# Nanobody substitutions against a molybdopterin synthase sulfur carrier subunit

Target, the molybdopterin synthase sulfur carrier subunit from Aquabacterium: MITIRYFASLREKLGDGDALALHELGTPTVGGVREALMARSPLHAEALAARAGIRVSCDHELCDDAHAVTERAEVAFFPPVTGG

Starting nanobody (VHH): EVQLVESGGGLVQAGDSLRLSCTASGRTLSDYSVAWFRQAPGKEREFVSVIIVSIDIKDYADSVRGRFSISADSAKNTVYLQMNSLKPEDTAVYYCAVAGPDYINKDTLGGKVQHWGQGTQVTVSS

The predicted pose of the binder on its target:
């Protein structure tokens, strides 16, 4: 199972995490993970949409949607850092 | 207020490894994003690596990815930079820095730094 973690305001909206099997993905990438999660509910779709600027990591390293995932990957989503 | 102390710098030969440490006092590093920057003589300070300590999320400059590894030991209030396969172009003063706990954007992080360490010299001879 691919382990999904949500942090900060995303955790408040979506809870601590989710899980996906690799076969649930249209493509075996972080982008495939995002799309599979966005299909779960309107809240997931809005919170994780690319236009929201949400950052992603795979196995504790910041990445992008093109990053490949394995069956045991941990994919995390967290909000962008706002200005200052 | 937070105070940052870097250590572990030195003179080494190309291909060698070094581990830098950044130990904080006054505040816990779990409240910060902690970064390493470096500055070679006559050059601008450049981003090397960053970690969001509380959630263990990391990023690296492309020039060091695969060779350098950042980690944190929250019990010791210390962040490490393991530098492997060192090259002469890695020669610089290395600075530990802290920013707000969610700042990880390598292109803008320098403008968000709240505190800088004093720096530790790394010299890599060919």
């Amino acid at each position: 199972m691919i382990t999904i973690r949500y942090f900060a305001s995303l955790r408040e909206k979506l809870g601590d995490g989710d899980a996906l099997a690799l076969h649930e993905l249209g493509t075996p990438t972080v982008g495939g993970v995002r799309e599979a999660l966005m299909a779960r509910s309107p809240l997931h779709a809005e919170a994780l949409a690319a236009r929201a600027g949400i950052r992603v990591s795979c196995d504790h390293e910041l990445c992008d949607d093109a990053h490949a995932v394995t069956e045991r990957a941990e994919v995390a989503f967290f909000p962008p850092v706002t200005g200052g | 207020e937070v105070q940052l102390v870097e250590s572990g710098g030195g003179l080494v030969q190309a291909g060698d490894s070094l581990r830098l440490s950044c130990t904080a006092s006054g505040r816990t590093l779990s409240d910060y994003s902690v970064a390493w920057f470096r500055q070679a003589p006559g050059k601008e300070r450049e981003f090397v690596s960053v970690i969001i300590v509380s959630i263990d999320i990391k990023d690296y400059a492309d020039s060091v990815r695969g060779r350098f590894s950042i980690s944190a030991d929250s019990a010791k209030n210390t962040v490490y930079l393991q530098m492997n396969s060192l090259k002469p172009e890695d020669t610089a003063v290395y600075y530990c820095a802290v920013a707000g706990p969610d700042y990880i954007n390598k292109d803008t992080l320098g403008g968000k730094v709240q505190h800088w360490g004093q720096g530790t010299q790394v010299t890599v001879s060919s």

The structures and binding changes reported here were computed, and none was observed experimentally. Numbering runs sequentially along each chain, without an antibody scheme. Target residues are marked as such, and all others belong to the binder.

The site combined strand residues (target F7, S57 and F78) with loop residues (target H60, E61, L62 and V81). CDR2 made most of the starting contacts, while CDR3 reached target L62 and V81. In the framework, Y60 rested against target E61 and R65 formed a salt bridge with it. Each variant was built on the baseline, the best design up to that point.

## 1. Positions 58, 101 and 102

The substitutions were K to Y at position 58 (CDR2), and P to E at 101 and D to Y at 102 (CDR3). K58 had made backbone hydrogen bonds with target H60 and L62, P101 had no steady contact, and D102 lay against target V81.

This variant was expected to bind far more tightly and became the baseline. Y58 kept the backbone bonds and added packing against target H60 and E61. Y102 met target A8 and F78, and E101 grazed target V81. The aromatic rings probably buried more surface, though their contributions were not separated.

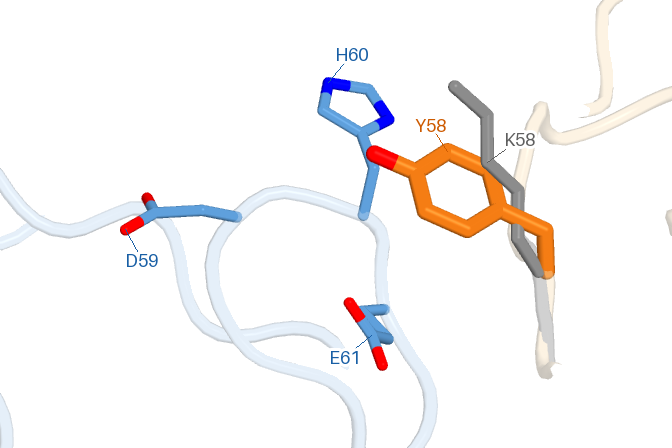
K to Y at position 58 near target D59, H60 and E61, with the old side chain gray, the new orange and target residues blue. Throughout, dashed lines are the polar contacts of just the one model drawn; the text counts only contacts that most of the models share.

## 2. Positions 55, 58 and 112

This variant carried I to V at position 55, Y to H at 58 and K to N at 112. I55 had touched target F7 and F78, Y58 target H60, E61 and L62, and K112 nothing steadily.

The result was much weaker predicted binding. V55 no longer reached target F78, and D56 stopped packing against target H60. H58 kept the tyrosine's contacts and added a hydrogen bond, so reduced nonpolar burial was one possible cause.

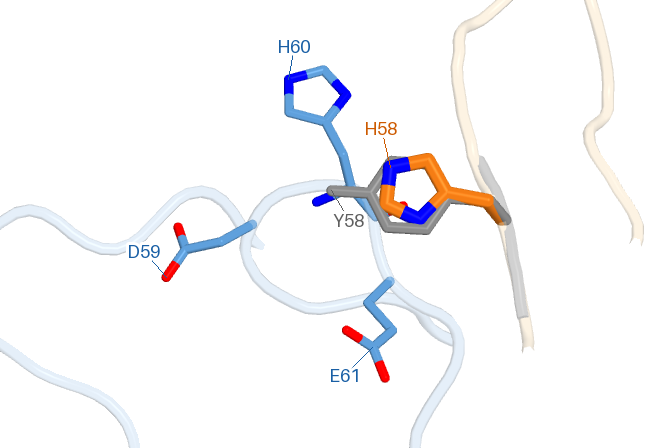
Y to H at position 58, with target D59, H60 and E61.

## 3. Positions 58 and 112

Y to S at position 58 replaced the ring beside target H60 and E61, and K to R at 112 changed a CDR3 residue without steady contact.

The modelled interface became much weaker. S58 held only the backbone bonds, and R112 brushed target G84. Backbone pairing apparently could not make up for the missing ring.

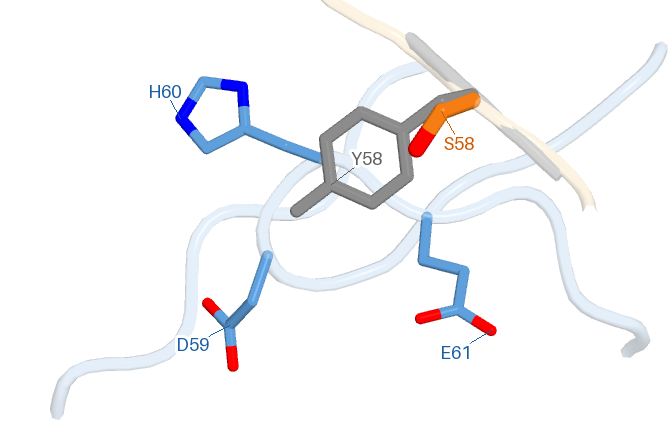
Y to S at position 58, with target D59, H60 and E61.

## 4. Positions 102 and 104

The substitutions were Y to F at position 102 and I to L at 104. Y102 had contacted target A8 and F78, and I104 target L62 and F78.

Against the baseline, the variant ranked far lower for predicted binding. F102 traded target A8 for V81, while L104 kept the same partners. The hydroxyl or the isoleucine's branching may have mattered for fit, but the contacts did not explain so large a loss.

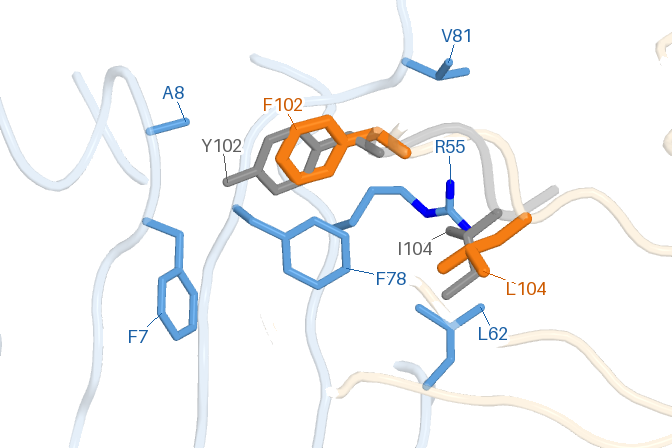
Y to F at position 102 and I to L at 104, with target F7, A8, R55, L62, F78 and V81.

## 5. Positions 56, 58 and 103

This variant combined D to L at position 56, Y to R at 58 and Y to L at 103. D56 had hydrogen-bonded through backbone to target H60, Y58 lay against target H60 and E61, and Y103 touched target V81.

Much weaker binding was expected. L56 lost that bond, R58 hydrogen-bonded to target H60 but lost the ring's packing, and L103 met target V81 and T82. A looser fit around the histidine was a plausible cause.

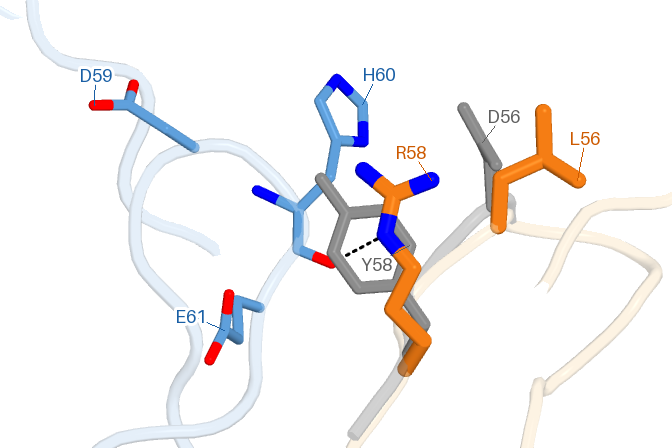
Y to R at position 58 and D to L at 56, with target D59, H60 and E61.

## 6. Positions 55 and 102

I to V at position 55 and Y to H at 102 changed residues touching target F7 and A8 respectively, both also against target F78.

Together they produced far weaker predicted binding, and the complex could not be placed reliably. Both side chains were smaller, which may have left this hydrophobic patch poorly covered.

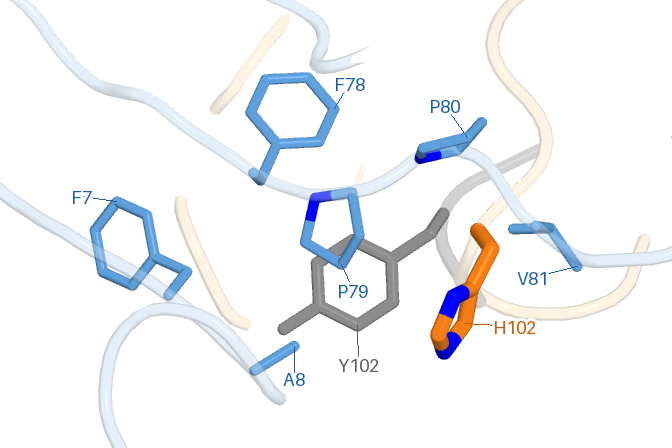
Y to H at position 102, overlaid on the earlier pose, with target F7, A8, F78, P79, P80 and V81.

## 7. Positions 102 and 104

Y to F at position 102 was paired with I to H at 104. The old residues had shared target F78, with Y102 also on target A8 and I104 on target L62.

The computed interface weakened greatly. H104 hydrogen-bonded to target R55 and kept target L62, while F102 touched only target V81. Both had left target F78, a loss the polar contact probably could not offset.

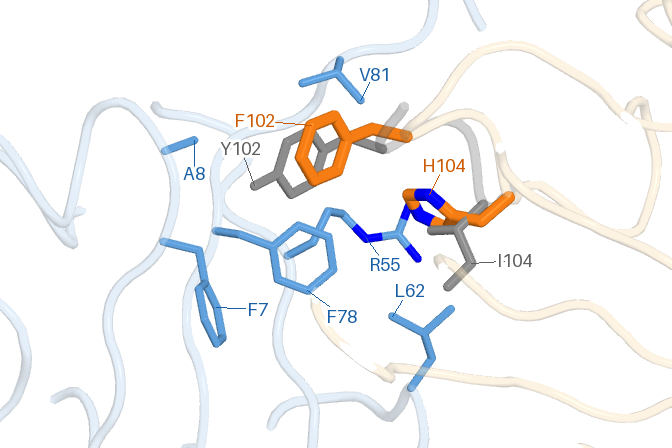
Y to F at position 102 and I to H at 104, with target F7, A8, R55, L62, F78 and V81.

## 8. Positions 59 and 108

The substitutions were D to N at position 59 (CDR2) and T to E at 108 (CDR3). D59 had rested on target L62, close to the like charge of target E61. T108 had no steady contact.

The variant ranked far higher for predicted binding and became the baseline. N59 kept the leucine contact without the negative charge. E108 formed a salt bridge with target R55 and touched target V81, and I57 gained target F7. Relieved repulsion and the new charge pair could both have helped.

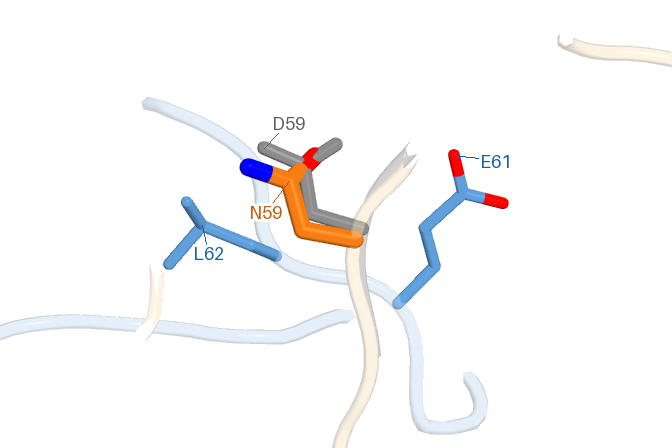
D to N at position 59, with target E61 and L62.

## 9. Positions 57 and 58

I to M at position 57 was combined with Y to D at 58. I57 had sat among target F7, S57, H60 and F78, and Y58 along target H60 to L62.

Binding was expected to be far weaker, and no dependable pose emerged. Aspartate may have repelled target E61, and flexible methionine may have fitted less snugly.

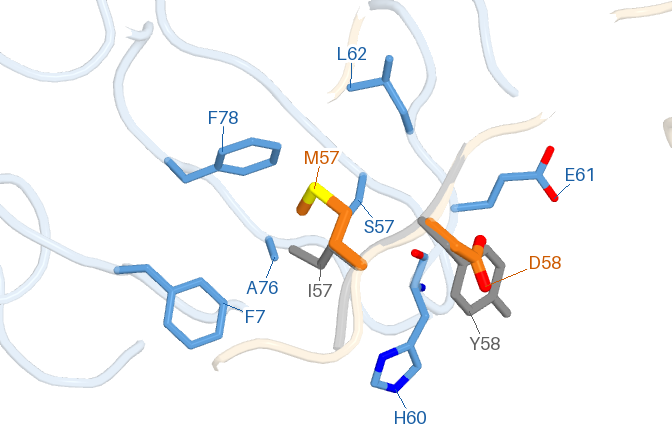
I to M at position 57 and Y to D at 58, overlaid on the earlier pose, with target F7, S57, H60, E61, L62, A76 and F78.

## 10. Positions 52 and 56

This variant carried I to R at position 52 and D to Q at 56, both in CDR2. I52 had contacted target F78, and D56 target H60.

They gave much weaker predicted binding and an uncertain pose. A long, charged side chain may have suited the hydrophobic patch poorly, though no contacts could confirm this.

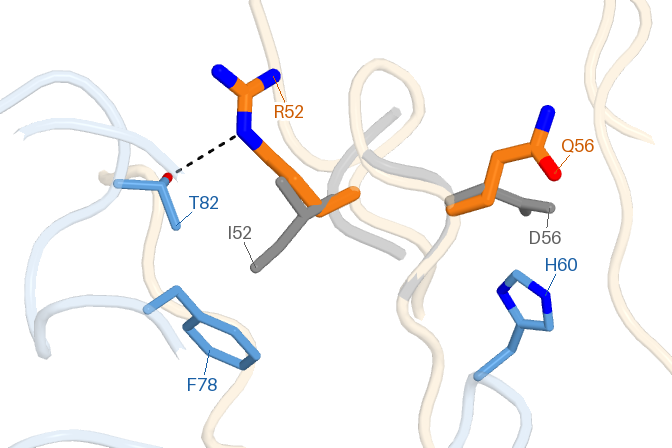
D to Q at position 56 and I to R at 52, with target H60, F78 and T82.

## 11. Positions 52 and 104

I to Y at position 52 and I to W at 104 replaced isoleucines lying against target F78. I104 had also touched target L62.

The modelled interface became far weaker. W104 spread across target R55, L62, F78 and V81, but Y52 only skimmed target L62. Y102 lost target A8 and F78, and I57 lost target F7. The bulkier rings seemed to displace their neighbours.

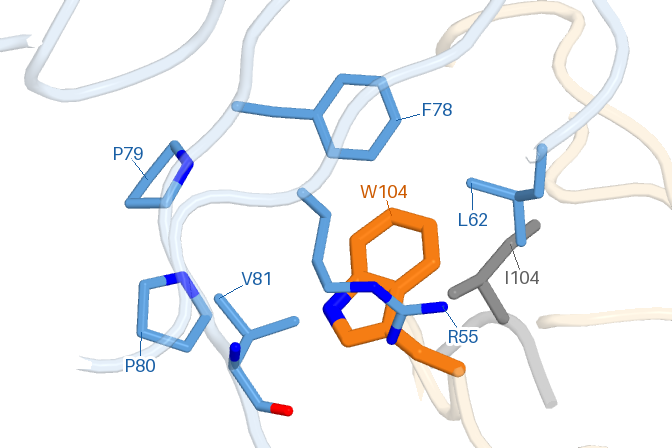
I to W at position 104, with target R55, L62, F78, P79, P80 and V81.

## 12. Positions 52 and 59

The substitutions were I to L at position 52 and N to D at 59. The old residues had touched target F78 and L62 respectively.

The variant ranked below the baseline for predicted binding. L52 kept its partner, but D59 again put negative charge near target E61. Y102 left target F78, and the salt bridge from E108 to target R55 disappeared. This fitted a preference for neutral N59, without isolating it.

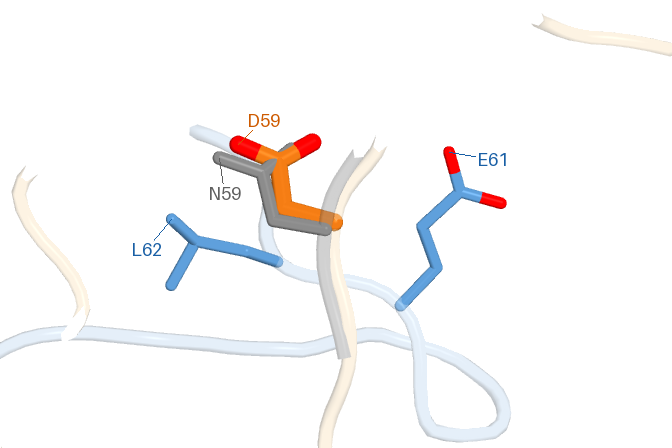
N to D at position 59, with target E61 and L62.

## 13. Positions 58, 59 and 101

This variant combined Y to L at position 58, N to V at 59 and E to F at 101. Y58 had lined target H60 to L62, N59 touched target L62, and E101 grazed target V81.

Far weaker binding was expected, with no trustworthy placement. Hydrophobicity alone apparently did not replace the tyrosine, although the other substitutions could have been responsible.

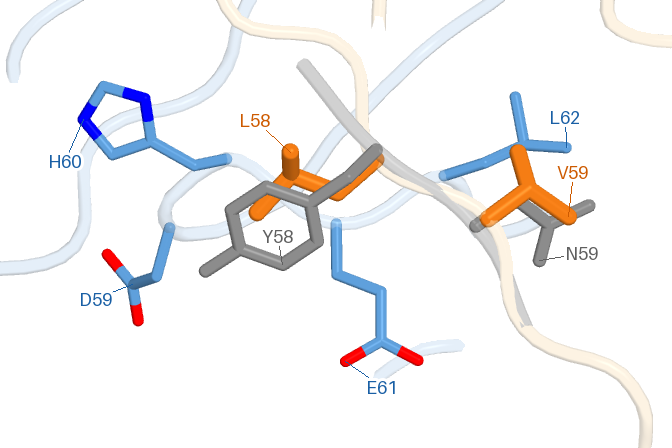
Y to L at position 58 and N to V at 59, overlaid on the earlier pose, with target D59, H60, E61 and L62.

## 14. Positions 55, 56 and 58

The substitutions were I to T at position 55, D to S at 56 and Y to I at 58. I55 had touched target F7, D56 target H60, and Y58 target H60, E61 and L62.

Predicted binding fell sharply. T55 kept target F7, but S56 lost the hydrogen bond to target H60, and I58 no longer packed against that histidine. Its reduced coverage again offered a likely explanation.

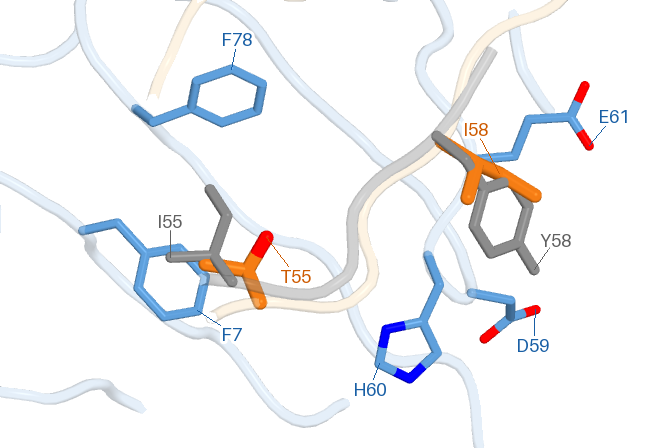
Y to I at position 58 and I to T at 55, with target F7, D59, H60, E61 and F78.

## 15. Positions 57 and 102

I to L at position 57 accompanied Y to F at 102. I57 had contacted target F7, S57, H60 and F78, and Y102 target A8, F78 and P79.

The computed interface became much weaker and its pose unreliable. Both substitutions were conservative, suggesting that exact shape or the hydroxyl mattered.

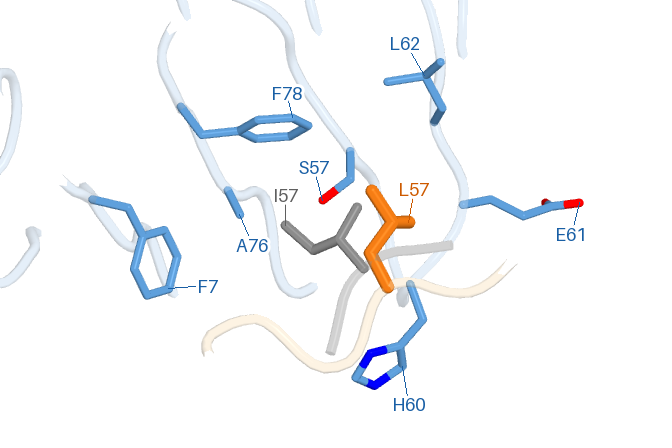
I to L at position 57, overlaid on the earlier pose, with target F7, S57, H60, E61, L62, A76 and F78.

## 16. Positions 101 and 103

The substitutions were E to D at position 101 and Y to R at 103. E101 had grazed target V81, and Y103 had rested against it.

The variant ranked higher for predicted binding and was carried forward. D101 remained peripheral. R103 touched target V81 and G84 and hydrogen-bonded to the backbone of target G83 and G84. Arginine's reach and hydrogen-bond donors probably suited these C-terminal glycines, whose backbone has no side chains shielding it.

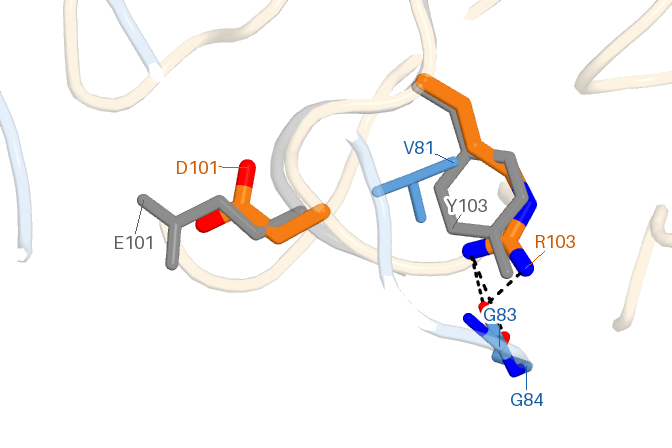
Y to R at position 103 and E to D at 101, with target V81, G83 and G84.

## The final design and the target's preferences

Variant 16 was the best overall. It differed from the start by Y58, N59, D101, Y102, R103 and E108, and was predicted to bind far better, with a confidently modelled interface.

Final sequence: EVQLVESGGGLVQAGDSLRLSCTASGRTLSDYSVAWFRQAPGKEREFVSVIIVSIDIYNYADSVRGRFSISADSAKNTVYLQMNSLKPEDTAVYYCAVAGDYRINKDELGGKVQHWGQGTQVTVSS

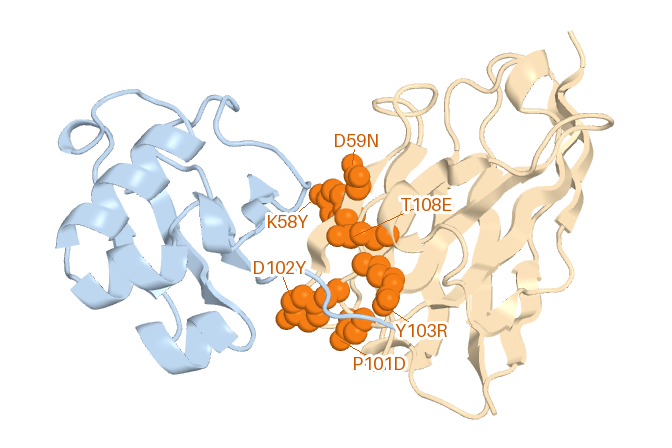
The final complex, with the target pale blue, the binder pale orange and side chains differing from the start as orange spheres.

Because substitutions always came in groups, preferences at single positions remained inferences. The predictions favored covering the hydrophobic patch around target F7, A8 and F78 with isoleucines at 52, 55, 57 and 104 and tyrosine at 102. Along target H60 to L62, they favored D56, a tyrosine at 58 that added ring packing to backbone pairing, and neutral N59, with framework Y60 and R65 retained against target E61. At the edges, they favored an acid at 108 for target R55 and arginine at 103 for the target's terminal glycines.

The predictions disfavored negative charge beside target E61, bulky or charged replacements around target F78, and loss of contact with target H60. Every variant that replaced either tyrosine at 58 or 102, or one of those isoleucines, was predicted to bind more weakly, even when the replacement was a close chemical relative.